Editing a minibinder against the flagellar assembly factor FliW

The binder covers a broad surface of bacterial FliW, made of exposed strands, short helices and loops in which hydrophobic side chains lie among charged ones. The starting minibinder, 63 residues long, meets this surface with two strands, two helices and a loop at each end. All structures here are computed models of the complex, and all outcomes are predictions drawn from them, not measurements.

Target sequence: MTTMNETATEVRHDSTWKRLETKRWGVLQYREEDLITFPFGLLGFEHLHRWALFVAEDHPPFQWMVSIDDPDVAFVVVDPLIICPDYAPKVSRRELEHLQVESLDDLRLLSIVTLGRTPEESTINLSGPLFINVKKKIGKQVVLLSSQYPTKFPILKKEQP

Starting binder: LIWADIVNTKLPDGSVEVRASEKPSRTVRPLRDPAVLRRNFERAVRVVFDGEKAKGIRQARVE

The predicted pose of the binder on its target:
Amino acid sequence: MTTMNETATEVRHDSTWKRLETKRWGVLQYREEDLITFPFGLLGFEHLHRWALFVAEDHPPFQWMVSIDDPDVAFVVVDPLIICPDYAPKVSRRELEHLQVESLDDLRLLSIVTLGRTPEESTINLSGPLFINVKKKIGKQVVLLSSQYPTKFPILKKEQP
Amino acid sequence: LIWADIVNTKLPDGSVEVRASEKPSRTVRPLRDPAVLRRNFERAVRVVFDGEKAKGIRQARVE
């Protein structure tokens, strides 16, 4: 057992908390081991590859992604299968290779929220979902060209007064 | 991080179809209540977009 102690002494602690300065939320803390890498970025932000997910209080299932390299860029995200249970996107073999998926159990979805003028007008993008390999922590936004899913799917049903 | 329970199906061409399980979990079912979803969405908007200070901002785990 003694040789492990010496090895442990030399091992870098990858779980170190790091600081992220943001204009809107002040200083946030993140660990690199919990980042999601988007090798191709997001549409319109193809150069931003490293993203951290944050929550503040109990507002499931919503959270937000912040770019580590440009922290003024952020998106609210939600698993679209919670909002739209009939959603059934397909991810191609090529995209699965980009995501380095080894087990189907590791594949998950997020969708980007667009805020409307009222909560009832807020939507999620079902035509450009984010596929996430939760084991490797790799994500990719995929445009579903052969499907007819909308870019603006309502989050909320109309509420009666 | 809260995920829907999923069923991933490998198709003959090597693609995968991702869809929700027909039986929502005890965690997911309450979130589909319209009043709950609205309240939680409005809360998230206030924190994220309106800059309302909220305690306990933390990194969510991807699992």

Problem: What does L1M do at the binder's N-terminus?

Solution: It is predicted to be neutral. Methionine keeps leucine's contact with target Gln63 and also reaches Leu53, to no evident advantage. The starting design stays.

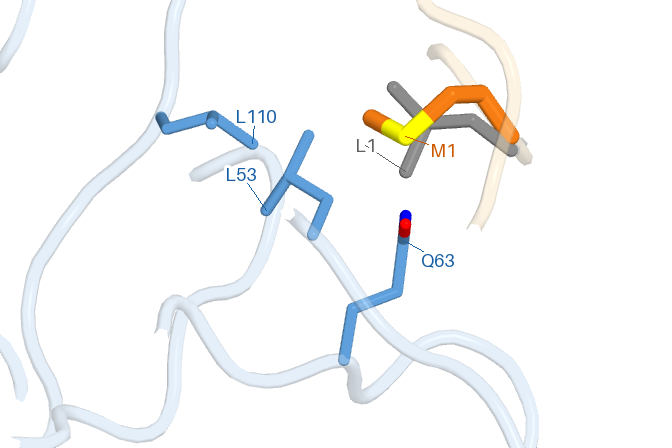
L1M near target Leu53, Gln63 and Leu110, with the old side chain gray, the new one orange and target residues blue. Only one of the repeated predictions is pictured each time, with dashes for its possible hydrogen bonds; the text follows the consensus of the predictions, so the two can differ.

Problem: How does L1Y/F41M/E42L/G56L compare with the start?

Solution: It ranks worse and is dropped. Tyr1 trades target Gln63 for Val55. In the second helix, Met41 gains target Leu156 but loses Val113 and Ser122, while Leu42 still meets target Pro119. Leu56, like the loop glycine before it, only grazes the surface. No single edit can be blamed.

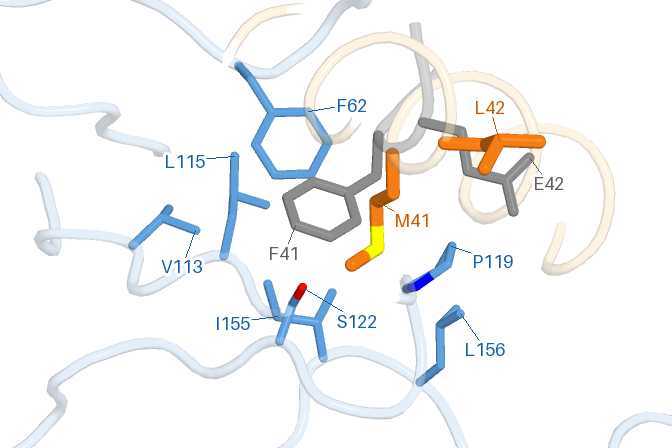
F41M and E42L, with target residues including Phe62, Val113, Pro119 and Leu156.

Problem: What follows from R19N, in the second strand?

Solution: The mutant is predicted to bind far more weakly. Arg19 rests against target Ala88, whereas asparagine finds no lasting partner, perhaps because it is too short. Neighboring binder Val18 also loses target Leu107.

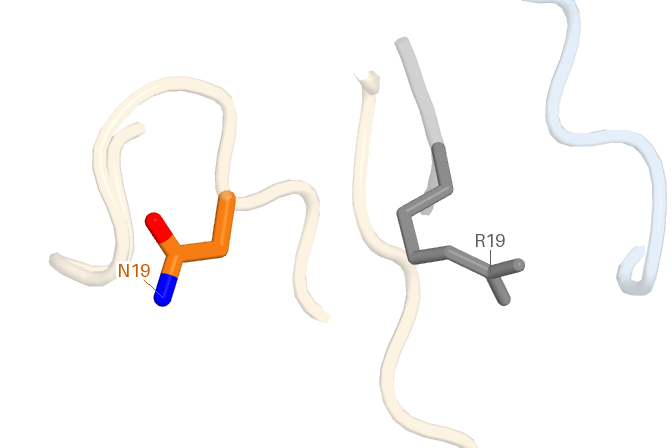
R19N, with the earlier binder superimposed on the new pose.

Problem: How does A4E/R32K/F41Y/V47I fare?

Solution: It ranks far worse than the start. Tyr41 adds a hydrogen bond to target Ser122, and Ile47 preserves valine's contacts. However, Glu4 loses the backbone hydrogen bond to target Asp79, Lys32 loses arginine's bonds to the target backbone at Leu81 and Ile82, and the binder shifts. These lost anchors may outweigh the gain.

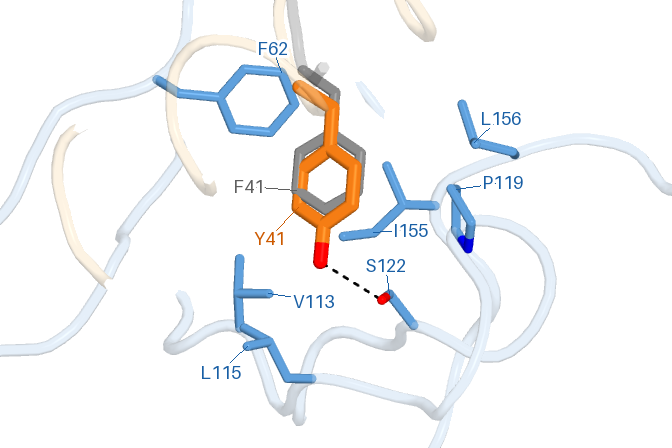
F41Y among target residues including Phe62, Pro119, Ser122 and Ile155.

Problem: What is the effect of L37P, in the second helix?

Solution: By the model, this mutant is far less likely to bind. Leu37 sits among target Phe62, Ile83, Ile155 and Leu156; with proline, the binder cannot be placed reliably. Proline probably both fills this hydrophobic patch poorly and disturbs the helix.

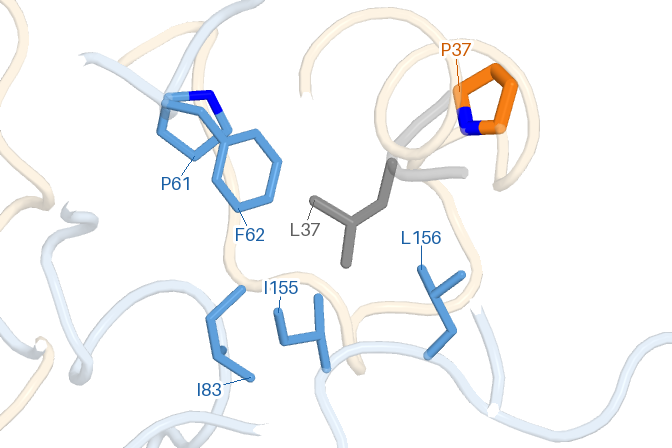
L37P laid onto the earlier pose, beside target Pro61, Phe62, Ile83, Ile155 and Leu156.

Problem: What does A4Y do in the N-terminal loop?

Solution: It is predicted to be deleterious. Tyrosine keeps alanine's contacts with target Asp79 and Leu81 and adds Ile82. Yet binder Trp3, Ile6 and Val18 lose target Asp79, Arg108 and Leu107, respectively, suggesting that the ring is accommodated at their expense.

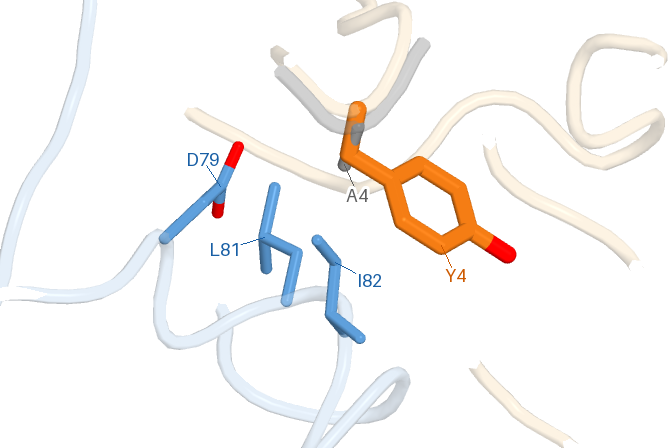
A4Y beside target Asp79, Leu81 and Ile82.

Problem: Where does R19K/R32E/L37I/E42N rank?

Solution: It ranks worse, so the start remains the best design so far. Lys19 and Asn42 retain their predecessors' contacts. Glu32, in the first helix, cannot donate arginine's hydrogen bonds to the target backbone, and Ile37 loses target Ile83 and Ile155. Either loss could contribute.

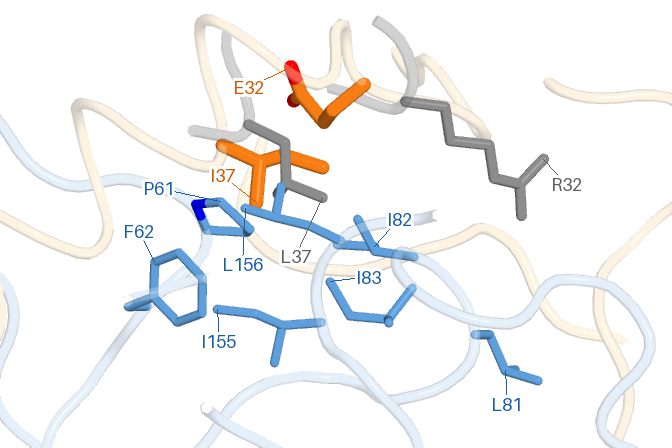
L37I and R32E, with target residues including Phe62, Leu81, Ile82 and Ile83.

Problem: What happens with W3R/K10I/F41L/I57L?

Solution: The mutant is predicted to bind more tightly and becomes the best design so far. In the first strand, Ile10 settles against target Leu104, which lysine only brushed. Leu41 exchanges target Val113 for Leu156 within the same hydrophobic patch. In the C-terminal loop, Leu57 keeps target Phe54, gives up Trp64 and gains Trp25, Leu28, Val55 and Ala56.

Arg3 looks less suitable, since it loses tryptophan's contacts with target Leu110 and Val134 and puts a positive charge near target Arg108. Better hydrophobic packing elsewhere may compensate, but no edit is tested alone. All four are carried forward.

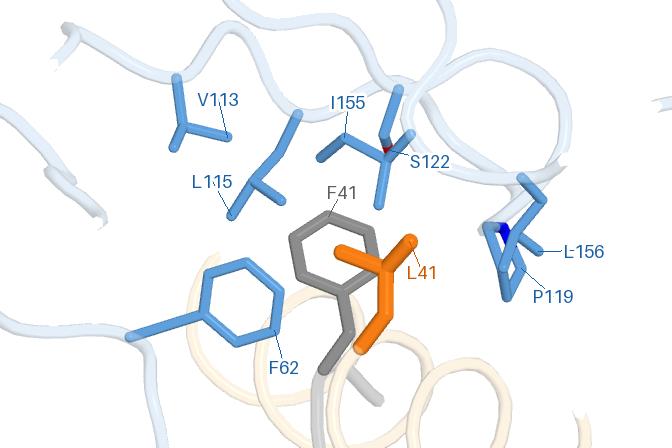
F41L among target residues including Phe62, Val113, Ile155 and Leu156.

Problem: On this new background, what does L37Y do?

Solution: It is predicted to be strongly deleterious. Tyrosine touches target Ile82 and hydrogen-bonds to its backbone, but abandons leucine's partners, Phe62, Ile83, Ile155 and Leu156. Together with the proline and isoleucine mutants, this suggests that the patch favors leucine's particular shape.

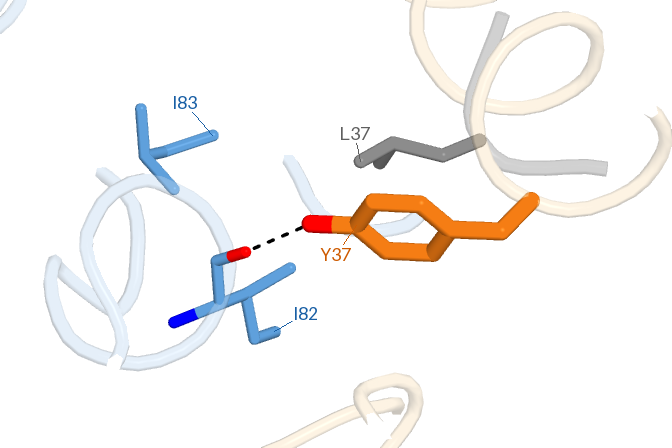
L37Y near target Ile82 and Ile83, with the earlier binder superimposed on the new pose.

Problem: How does L11Q/R43I/K55D/G56F compare with the best design so far?

Solution: It ranks about the same and is not kept. Gln11 loosens the contact with target Lys90, Ile43 loses the salt bridge to target Asp58, and Asp55 loses backbone hydrogen bonds to target Glu57 and Asp58. Phe56 gains packing against target Ala56, His59 and Trp64, which may offset those losses.

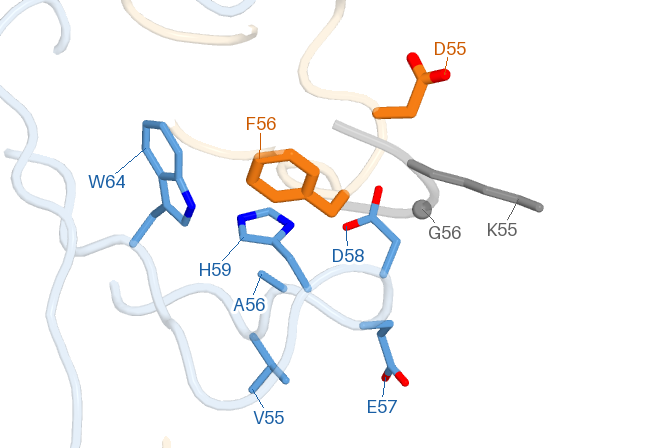
G56F and K55D, with target residues including Ala56, Asp58, His59 and Trp64.

Problem: What comes of R19K/R32N/V47T/V48I?

Solution: Predicted binding is far weaker. Lys19 still meets target Ala88, but Asn32 loses arginine's bonds to the target backbone at Leu81 and Ile82. Late in the second helix, Thr47 and Ile48 stay against target Trp64, yet both lose backbone hydrogen bonds to target Arg24. The cost could arise at either site.

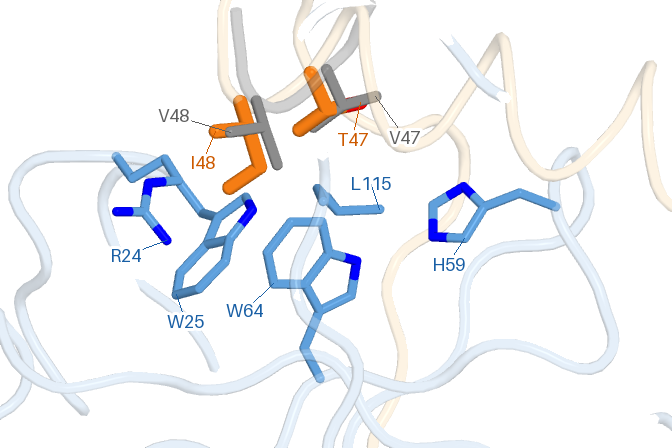
V48I and V47T near target Arg24, Trp25, His59, Trp64 and Leu115.

Problem: How does L41I/R43Y/L57S/E63F fare?

Solution: It ranks far worse. Ile41 trades target Ser122 and Leu156 for Leu115, Tyr43 loses the salt bridge to target Asp58, and small, polar Ser57 gives up all of leucine's packing. Terminal Phe63 finds a hydrophobic surface including target Ile36, Leu53 and Ile132, but that does not rescue the combination.

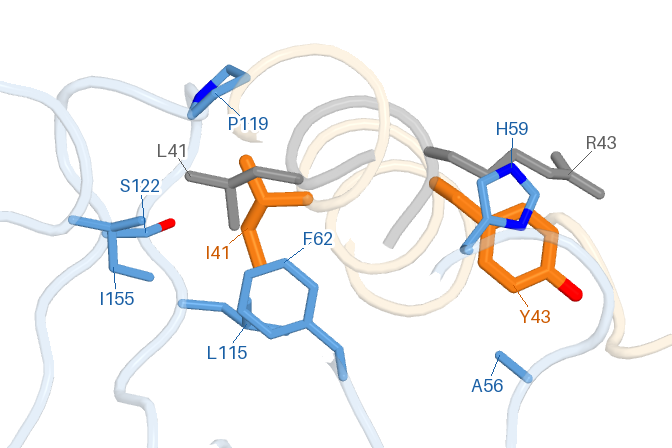
L41I and R43Y, with target residues including His59, Phe62, Leu115 and Pro119.

Problem: What does V16E do in the second strand?

Solution: The model makes this mutant far less likely to bind. Val16 pairs its backbone with target Val91 and nestles among Val91, Leu96 and Leu104. Glutamate holds none of these contacts, probably because burying a charge there is costly.

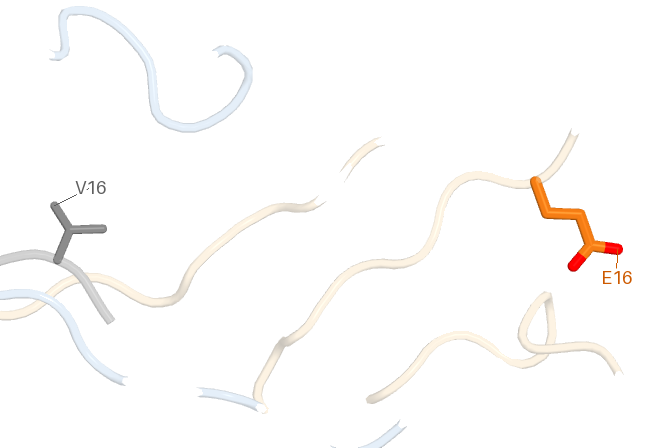
V16E, with the earlier binder overlaid on the new pose.

Problem: What is the effect of I10V, in the first strand?

Solution: It is predicted to be neutral, and Ile10 stays. The shorter valine scarcely reaches target Leu104, so isoleucine's closer contact seems to matter little by itself.

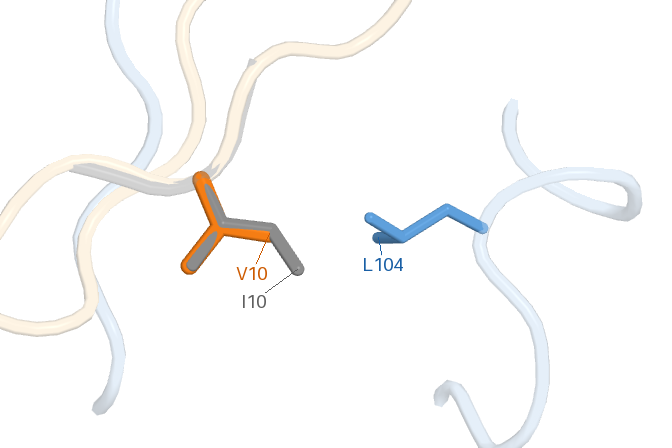
I10V beside target Leu104.

Problem: What follows from V45P, in the second helix?

Solution: The mutant is predicted to bind more weakly. Valine's contacts with target Leu115 and Arg117 disappear, and along the same binder helix Leu37 and Asn40 lose target Ile155 and Pro60, respectively. Proline lacks a backbone amide hydrogen and may distort the helix.

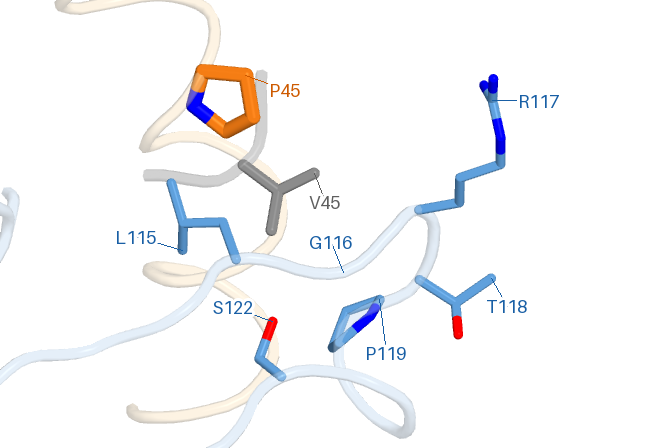
V45P, with target residues including Leu115, Arg117 and Pro119.

Problem: Where does V16K rank?

Solution: It ranks far worse. Valine's fit against target Val91, Leu96 and Leu104 gives way to a complex too uncertain for contacts to be read. Since both charges fare badly here, the site probably needs a nonpolar side chain.

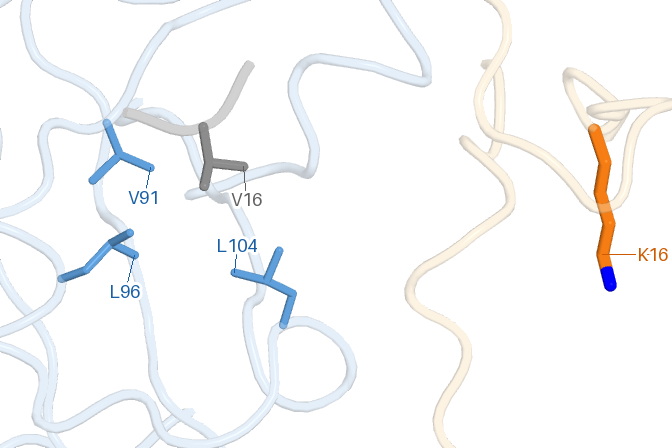
V16K laid onto the earlier pose, beside target Val91, Leu96 and Leu104.

Problem: What happens with N8F/S15Y/R38Y/V48E?

Solution: The combination is predicted to be strongly deleterious. In the strands, Phe8 loses a hydrogen bond to the backbone of target Leu104 but reaches Leu107 and Phe131, and Tyr15 adds packing around target Val91. Tyr38 replaces a salt bridge to target Glu120 with a hydrogen bond, while Glu48 gains a salt bridge to target Arg24. These contacts do not readily explain the drop, though binder Val16 also loses packing against target Val91 and Leu104.

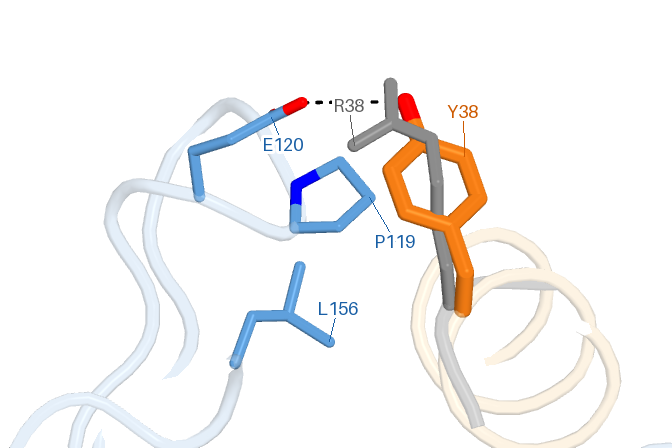
R38Y near target Pro119, Glu120 and Leu156.

Problem: What does A60D do in the C-terminal loop?

Solution: It is predicted to be beneficial, and the mutant becomes the best design so far. Aspartate keeps alanine's backbone pairing and packing with target Leu53 and adds a hydrogen bond to target Gln63. The backbone of binder Ile2 now bonds to Gln63 too. The benefit plausibly comes from satisfying this polar residue while leaving the pairing intact.

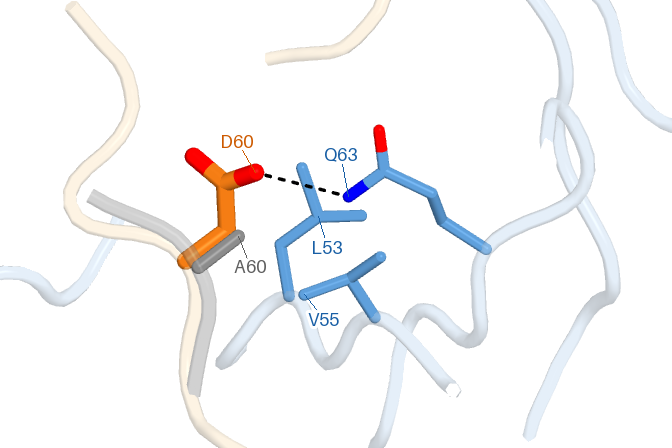
A60D beside target Leu53, Val55 and Gln63.

Problem: With Asp60 in place, how does R43Q fare in the second helix?

Solution: It ranks about the same, so Arg43 stays. Glutamine still lies against target Asp58 and His59, with a hydrogen bond to Asp58 replacing the salt bridge. The positive charge appears dispensable.

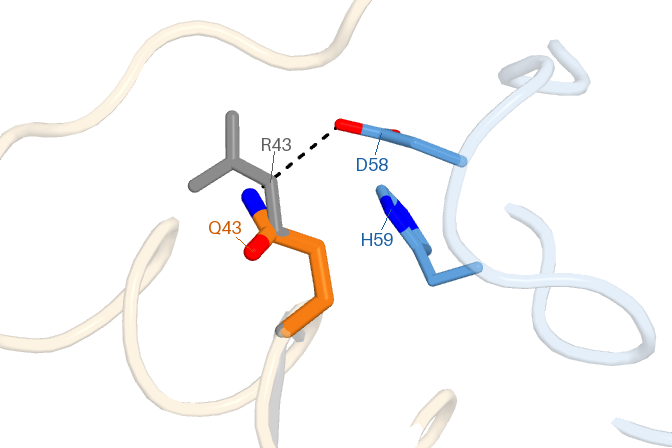
R43Q beside target Asp58 and His59.

The best design overall carries W3R/K10I/F41L/I57L/A60D. It ranks better than the start, and its interface is modelled with confidence.

Final binder: LIRADIVNTILPDGSVEVRASEKPSRTVRPLRDPAVLRRNLERAVRVVFDGEKAKGLRQDRVE

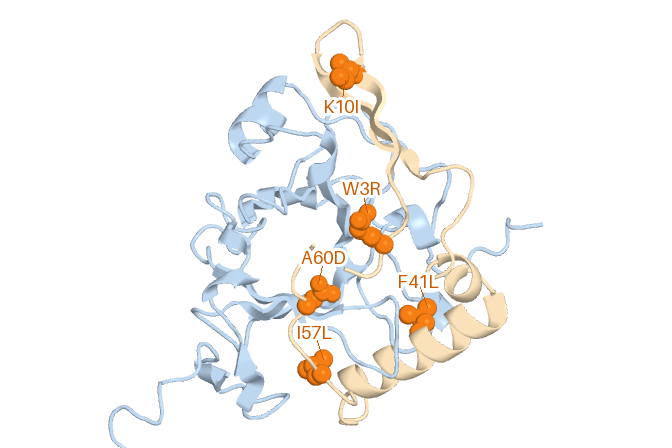
The whole final complex, with the target pale blue, the binder pale orange and side chains that differ from the start as orange spheres.

The predictions favor a binder that fits FliW's hydrophobic patches with moderately sized nonpolar side chains. The clearest cases are binder Val16, against target Val91, Leu96 and Leu104, and binder Leu37, against target Phe62, Ile83, Ile155 and Leu156. Binder Val45 extends that packing, as do Leu41 and Leu57, although support for these two leucines comes only from combined edits.

Among the binder's polar positions, the predictions favor aspartate at 60, bonding to target Gln63, and arginine over asparagine at 19. Arg32, which bonds to the target backbone, also seems worth keeping, though it is never changed alone. Binder positions 1, 10 and 43 tolerate modest changes. The models argue against a charge at 16, tyrosine at 4 or 37, and proline at 37 or 45 in the second helix.